# Tuning a nanobody against a PilZ domain-containing protein

The target, a PilZ domain-containing protein from Myxococcia: MAYHLRKRRKAPRAPLNRPVQLQAGKHKLVCRGIEVGSGGMSLWSEKTFKPDTMVTVSFTLPASATTITAMARVAWCRQPASGRSLGRLGLQFVALSREERQGIRSFVNRLAKNYRDLHILLSMNKWKMDKLQQLARRANLDSYRDVQDLKKRVAKAMDGFRV

The starting binder, a 119-residue nanobody: QVQLVESGGGLVQAGGSLRLSCGASGTDISTWEMGWYRQASGKQRELVASIDSEGSTNYADSVKGRFTISRDNAKNTVYLQMNSLKPEDTAVYYCKAIDYGDDYAVAYWGQGTQVTVSS

Predicted complex (target, then binder):
């Protein structure tokens, strides 16, 4: 099961915790990104969509002013658990410029390296808190609650970086 | 029970200002995404402004430069300062709160407050 799921992606993905504007026909939504890679992304969503629905998404990567606009196909949709819960959407990019694709790859590669450095530090028996905070900042994790929270978030994201 | 209560709406002349408040109870919103939405009569509800737990903001193009969202986590309250109001800003304004957890994300809405801008 886990082996099968890991092999379905062509490219690694990085956490994306930023607004994503989604347009489906005449309807516009603002969703929250979960993760992004050069092949696609996933979002929290209040609305559900059938697989193969075509959408347009617009978003920025952390530390970038450039808006990425992509056409995507809904690959899967996960229903909310309750009436107040948000669902999840998986999108596969259909049209993405060469520059935008490379920008996403560079972001993913840089963040993967930052997470790996943080993971190595967290695996040590001793480390300084200022170094931990420095590495967490580089990984966009500087608002963690405690070290156990940070370890959990790093471990979860490391699976998404693998191909 | 999470509750969001908007206040500060009313009737104001074009060019005027209003400050909306959204008081939260039943939870600490310091780690939540907060936002203001509006719905004019006969139109779909649209995002006006949002602010995440780190203070990063997003604005609709139609209000950029005129409206400011802010949060006061000590008072468990979110504000929308609305300046240079236009008749097209007339709508019911809703507070929204989203708790983005690891496995779940949950959204809450306030009841809304009416803002009417006369020419």
């Amino acid at each position: 099961m886990a082996y099968h799921l890991r092999k379905r992606r062509k490219a690694p993905r990085a956490p994306l915790n930023r607004p994503v504007q989604l347009q489906a026909g005449k309807h516009k939504l603002v969703c929250r990104g979960i993760e992004v890679g050069s092949g696609g992304m996933s979002l929290w969503s209040e609305k559900t969509f059938k697989p193969d629905t075509m959408v347009t998404v617009s978003f920025t990567l952390p530390a970038s002013a450039t808006t990425i606009t992509a056409m995507a196909r809904v690959a899967w949709c996960r229903q909310p658990a309750s009436g107040r819960s948000l669902g999840r959407l998986g999108l596969q990019f259909v049209a993405l410029s060469r520059e935008e694709r490379q920008g996403i790859r560079s972001f993913v590669n840089r963040l993967a390296k930052n997470y790996r450095d943080l993971h190595i530090l967290l695996s040590m028996n001793k480390w300084k808190m200022d170094k931990l905070q420095q590495l967490a900042r580089r990984a966009n994790l500087d608002s963690y609650r405690d070290v156990q929270d940070l370890k959990k978030r790093v471990a979860k994201a490391m699976d998404g970086f693998r191909v | 029970q999470v509750q969001l209560v908007e206040s500060g709406g009313g009737l104001v002349q074009a060019g005027g200002s209003l400050r909306l408040s959204c008081g939260a109870s039943g939870t600490d919103i310091s780690t939540w995404e907060m936002g203001w939405y509006r719905q004019a009569s006969g139109k779909q509800r649209e995002l006006v402004a949002s602010i995440d737990s780190e203070g990063s903001t997003n604005y609709a193009d139609s209000v950029k430069g005129r409206f400011t969202i802010s949060r006061d986590n000590a008072k468990n309250t979110v504000y929308l300062q609305m300046n240079s109001l236009k008749p097209e800003d007339t709508a019911v304004y809703y507070c929204k709160a989203i708790d983005y957890g690891d496995d779940y994300a949950v959204a809450y809405w306030g009841q809304g407050t009416q803002v009417t801008v006369s020419s």

Numbering runs sequentially along each chain, not by an antibody scheme. All structures and binding effects here were computed, and none was measured.

The site combined target strand residues V30, R32, W44 and R88, the loop from A81 to L86, and helical lysines K152 and K156. The binder's CDR3 made most of the contacts, while its E33 and K96 formed salt bridges with target R32 and E46. Each trial modified the current lead, initially the starting binder.

## CDR3 and the neighboring loops

With D103→Q + A105→K, the binder was expected to bind less tightly. In CDR3, the backbone of D103 had hydrogen-bonded to target R88, while A105 lay against target W44 and L86 and shared a backbone hydrogen bond with L86. The variant had no reliable pose, perhaps because a long, charged lysine suited that hydrophobic spot poorly.

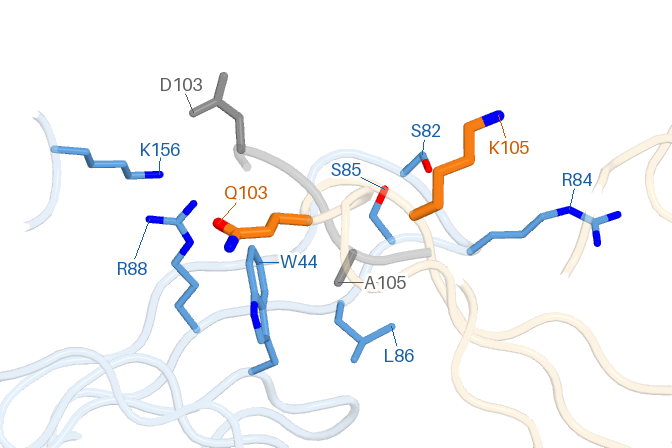
D103→Q + A105→K laid onto the earlier pose near target W44, L86 and R88, with old side chains gray, new ones orange and target residues blue. Each close-up shows one of several predicted models, with close polar atoms joined by dashes; the discussion ignores those that don't recur across predictions.

At first look, K96→R + D102→W + A107→Q seemed to hurt predicted binding. Binder K96 and D102 had formed salt bridges with target E46 and K152, and A107 had paired its backbone with target R84. Tryptophan could not replace the acid's charge, but with no dependable pose, the three CDR3 changes could not be told apart.

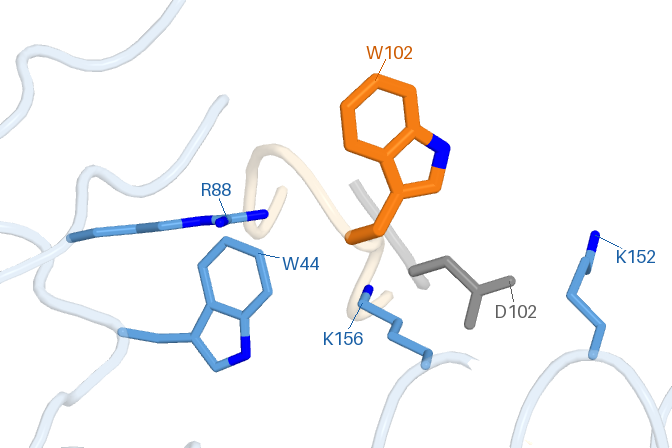
D102→W laid onto the earlier pose near target K152 and K156.

When D52→T + Y108→M was introduced, the predicted verdict was impairment. D52 in CDR2 had only grazed target R32, and Y108 in CDR3 had rested against target R84. The variant could not be placed confidently. Losing an acid near one arginine, or an aromatic ring against another, may have mattered.

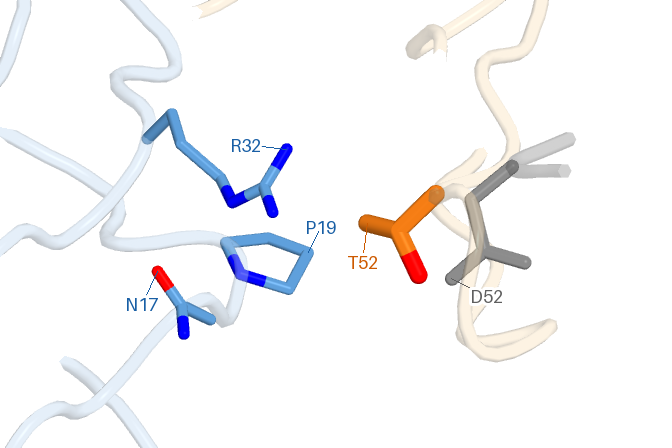
D52→T near target N17, P19 and R32.

The next trial made the changes D52→V + D103→H, and computed binding stayed about the same. The pose, however, was different. Binder V52 now met target Q148, and H103 made a backbone hydrogen bond with target M129 in place of the bond to R88. This said little about the original site, and the current lead was kept.

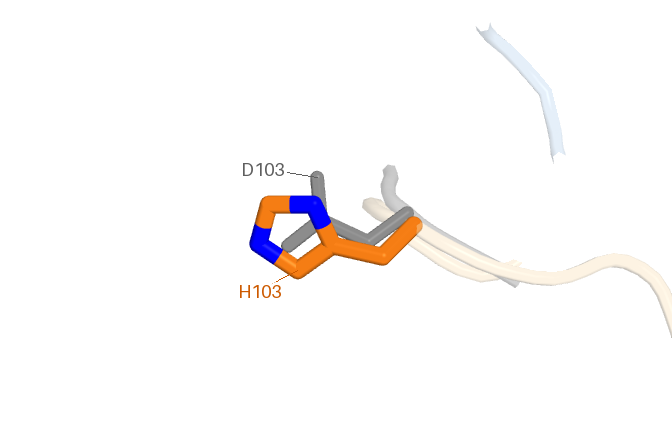
D103→H with the old binder laid onto the new pose, where no target residue is close enough to be drawn.

Adding E33→A + Y100→F + Y104→D was predicted to weaken binding. It removed the CDR1 salt bridge to target R32, the hydroxyl of the CDR3 tyrosine lying on target R32 and W44, and the ring touching target A81. No convincing pose remained. The lost bridge was a plausible cause, though it was not tested alone.

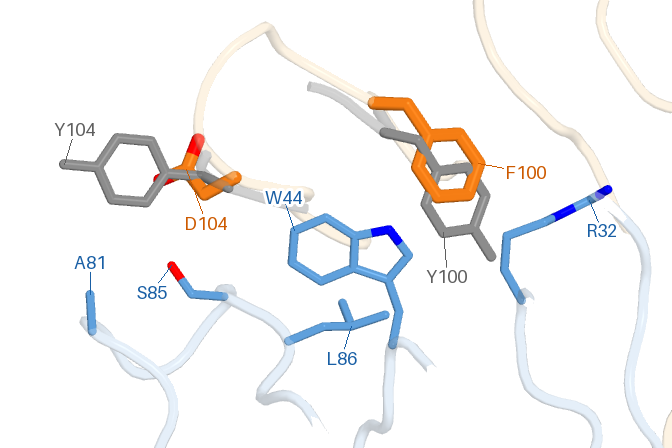
Y100→F + Y104→D laid onto the earlier pose near target R32, W44 and A81.

D103→V + Y104→F + A105→F weakened modelled binding. These CDR3 positions had contacted target R88, A81, W44 and L86, and the variant's placement was uncertain. As with lysine earlier, a large side chain at 105 may have crowded the spot where alanine fitted.

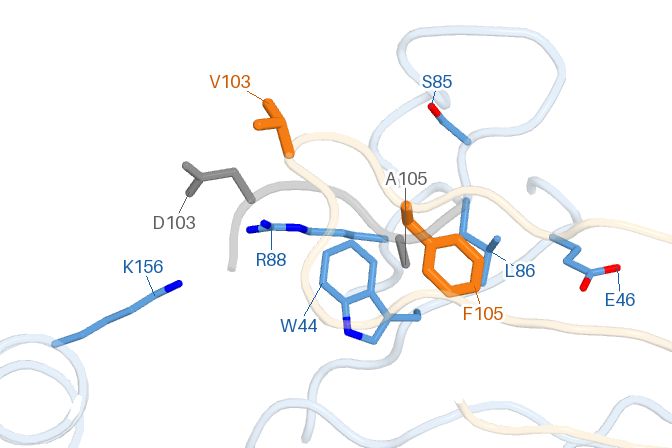
A105→F + D103→V laid onto the earlier pose near target W44, L86 and R88.

With Y100→E + G101→V, the binder was expected to hold less tightly. Y100 had covered target R32 and W44, while G101 just brushed W44. No trustworthy pose emerged. Glutamate offered a charge for the arginine but no ring to pack with, and valine may have restricted the loop's backbone.

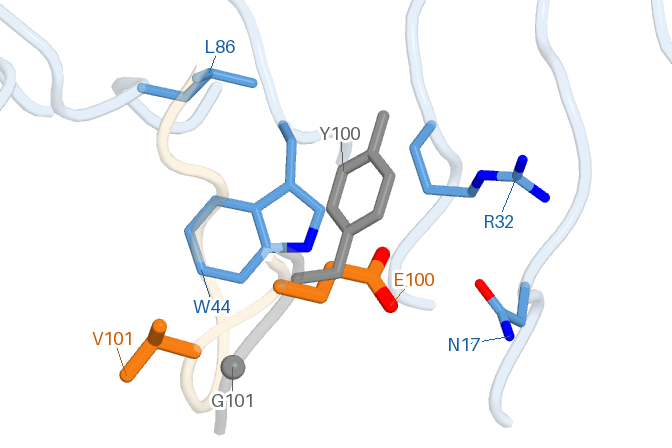
Y100→E + G101→V laid onto the earlier pose near target R32 and W44.

## CDR1, CDR2 and the CDR3 flank

On a quick pass, W32→Y + N58→F seemed to help predicted binding. Binder position 32 in CDR1 made no lasting contact before or after. In CDR2, however, phenylalanine replaced an idle asparagine and settled against target P19, Q21 and V30. Covering that largely nonpolar patch probably explained the gain, although binder Y104 lost its contact with target A81. Both changes entered the current lead.

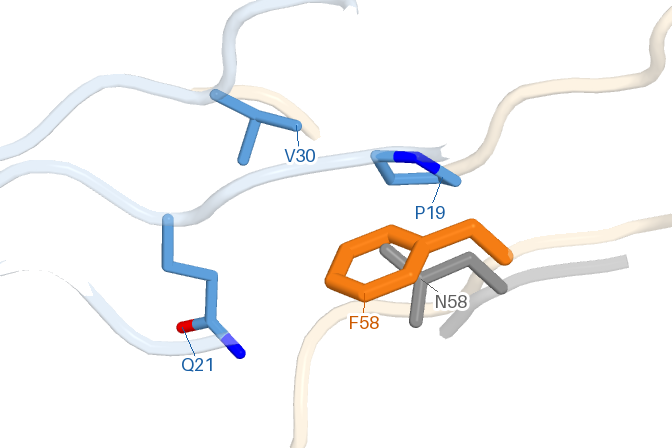
N58→F near target P19, Q21 and V30.

Once F58→L + Y104→E was introduced, the computed verdict was improvement. The smaller leucine kept only target V30. In CDR3, Y104 had been skimming target W44 and R88, whereas glutamate packed against target S85 and hydrogen-bonded to it. That polar contact may have outweighed the lost packing. Both changes were carried forward.

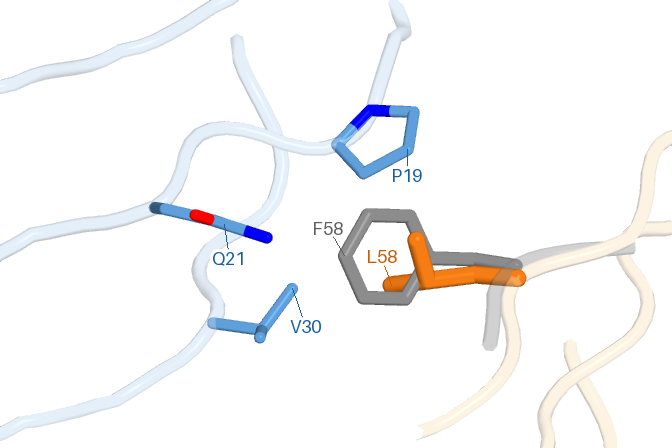
F58→L near target P19, Q21 and V30.

The binder then received T31→S + D52→E + D103→L, and the predicted outcome was a decline. Position 31 in CDR1 stayed at the fringe of target R145, and E52 gained a salt bridge with target R32. But L103 lacked the backbone hydrogen bond to target R88, and binder L58 left target V30. Those losses may have outweighed both the new bridge and the end of a like-charge approach between binder E54 and target D142.

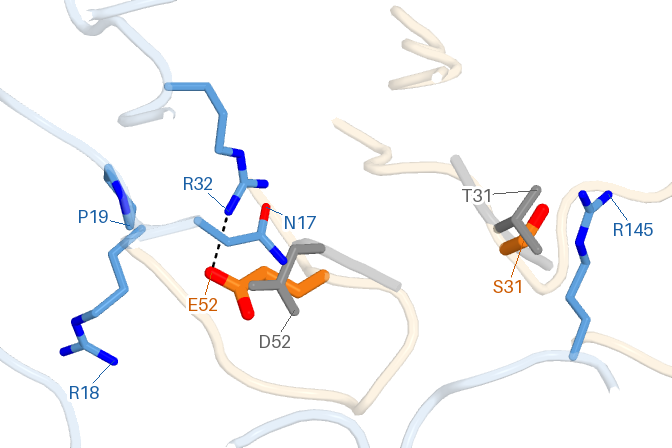
D52→E + T31→S near target R32 and R145.

Adding S56→I + L58→F + A107→F was expected to tighten binding. In CDR2, I56 reached target P19 where serine had made no stable contact, and F58 stayed on target V30. In CDR3, F107 kept the backbone bond to target R84 and added packing along R84, S85 and L86. The extra buried surface likely compensated for binder L47 and Y108 slipping from target V30 and R84. All three changes joined the current lead.

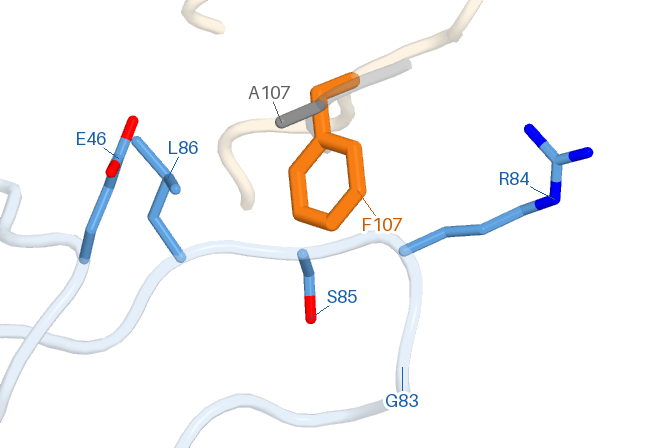
A107→F beside target R84, S85 and L86.

## The arginine-rich face and the target loop

D52→P + Y100→N greatly weakened predicted binding. In the current lead, D52 formed a salt bridge with target R32, and Y100 lay across target R32, W44 and L86. Proline removed the charge and asparagine the ring, so two partners of R32 changed together, and no credible pose was found.

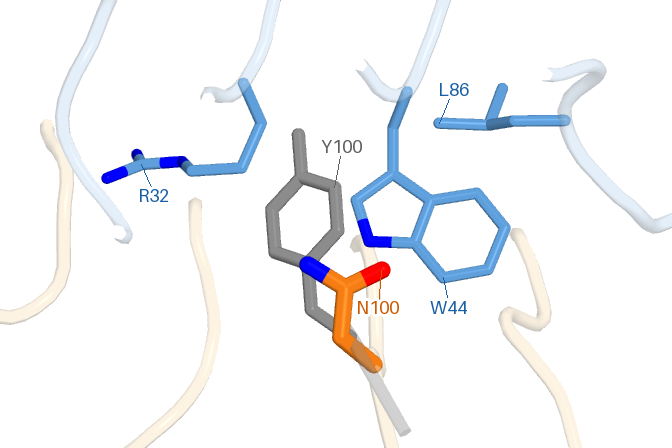
Y100→N laid onto the earlier pose near target R32, W44 and L86.

With D52→L + F107→E, the binder was expected to bind far less tightly. Leucine could not sustain the bridge to target R32, and glutamate was probably a poor substitute for the ring along target R84 to L86, despite the arginine's charge. The pose was unresolved.

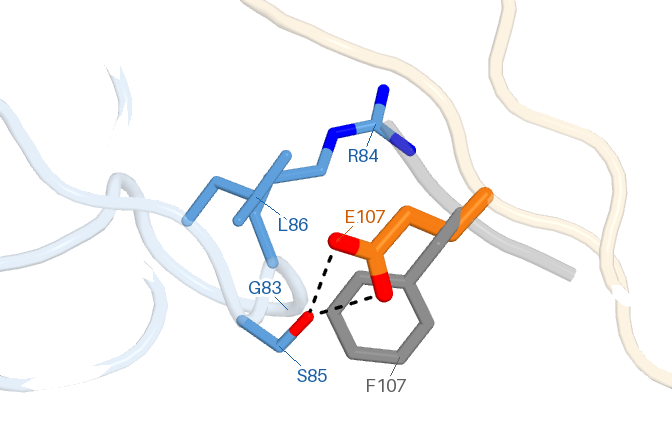
F107→E near target R84, S85 and L86.

At a glance, G101→M + E104→Y seemed to hurt computed binding. M101 hardly touched target W44, like the glycine before it, while tyrosine gave up the glutamate's contact with target S85. Binder L47, F58 and Y108 gained packing elsewhere, yet the current lead stood. This fitted a preference for glutamate at 104, without isolating it.

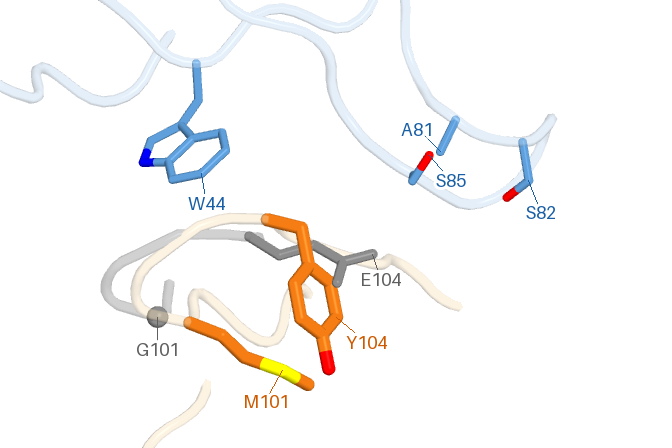
E104→Y + G101→M near target W44 and S85.

When I98→V + F107→Y was introduced, the modelled verdict was impairment. Position 98 in CDR3 remained marginal to target L86. Y107 kept the phenylalanine's contacts and added a hydrogen bond to the backbone of target G83, and binder L47 regained target V30. The contacts did not explain the decline.

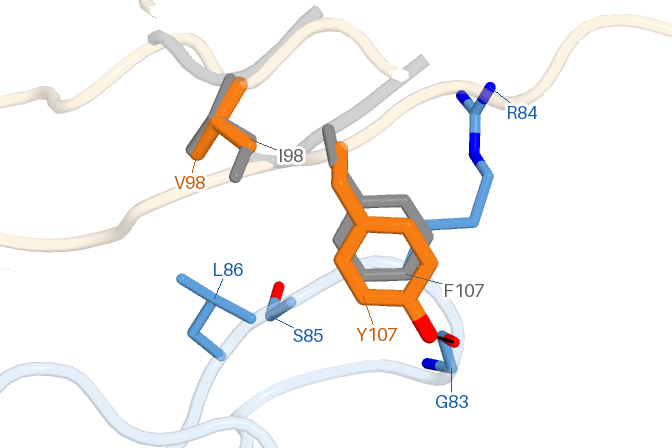
F107→Y + I98→V near target G83 to L86.

Another trial brought A105→N + F107→Q + Y108→D, and the predicted outcome was a steep decline. A105 and F107 had supplied packing and two backbone hydrogen bonds along the target loop, while Y108 only grazed target R84. Three polar replacements left no reliable pose, plausibly because this stretch depended on nonpolar contact.

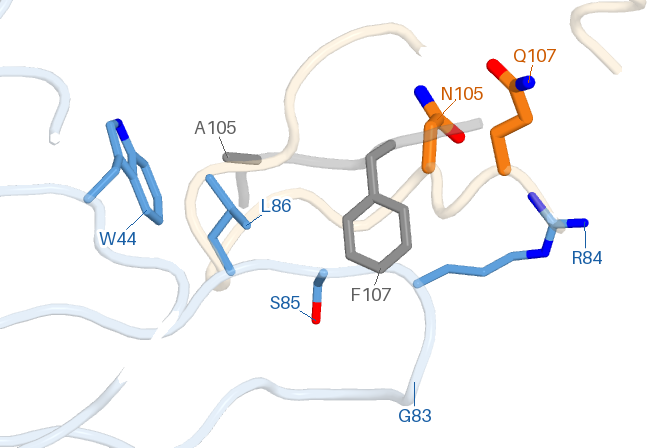
F107→Q + A105→N laid onto the earlier pose near target W44 and R84 to L86.

Adding Y100→L + D103→E + F107→Q was expected to make binding much weaker. Both rings lying on the target disappeared, and the variant could not be positioned with confidence. D103 had by then a salt bridge with target K156 alongside its bond to R88. Glutamate preserved that charge, making the lost rings the likelier cause.

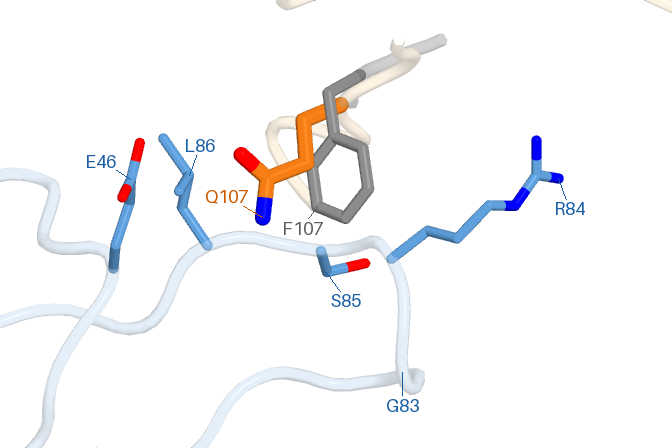
F107→Q near target R84, S85 and L86.

E54→R + D102→E improved predicted binding. In CDR2, E54 had scarcely reached target R18. Arginine hydrogen-bonded to the backbone of target N17 and packed against N17 and the acidic D142, though it came near the positive R32. In CDR3, E102 lost the aspartate's salt bridge with target K152 and backbone bond to R88, but stayed against K156 and bonded to it through its backbone. Binder L47 and Y108 also regained packing. R54 seemed the likelier contributor, and both changes were kept.

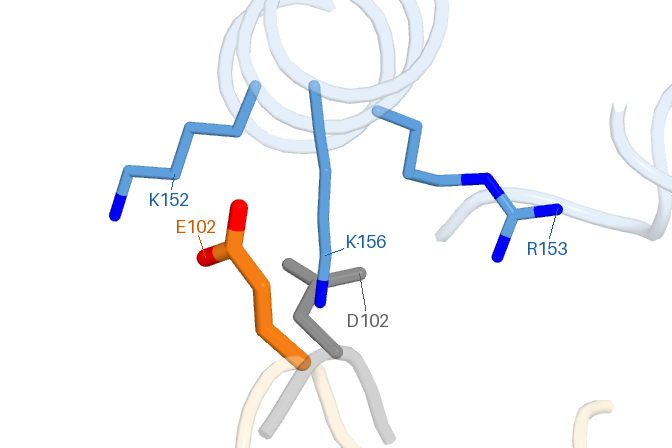
D102→E near target K152, R153 and K156.

## The assembled interface

The best design overall: QVQLVESGGGLVQAGGSLRLSCGASGTDISTYEMGWYRQASGKQRELVASIDSRGITFYADSVKGRFTISRDNAKNTVYLQMNSLKPEDTAVYYCKAIDYGEDEAVFYWGQGTQVTVSS

It carried W32→Y + E54→R + S56→I + N58→F + D102→E + Y104→E + A107→F. Its modelled interface was confident, and it was predicted to bind far better than the starting binder.

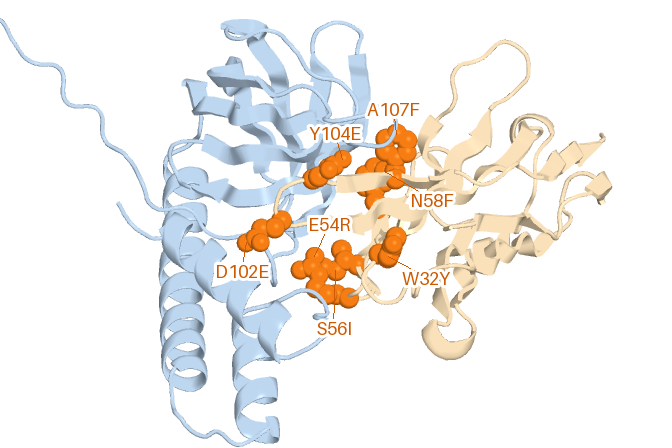
The final complex, with the target pale blue, the binder pale orange and side chains that differ from the start as orange spheres.

Because changes always came in groups, preferences at single positions remained inferences. The predictions favored a CDR3 with tyrosine at 100 over target R32, W44 and L86, a small alanine at 105, and phenylalanine at 107, with the backbones of 105 and 107 bonded to the target loop. In CDR2, they favored a hydrophobic residue at 58 over target V30 and arginine at 54 beside target N17 and D142.

Around that packing, they favored complementary charges: binder E33 and D52 for target R32, K96 for E46, and D99 for R145. Acids also suited binder positions 102 and 103 near target K156, and glutamate suited 104 beside target S85. They disfavored combinations that enlarged 105, replaced Y100 or F107, or stripped the acids facing R32, and an added hydrogen bond or salt bridge did not guarantee a predicted gain.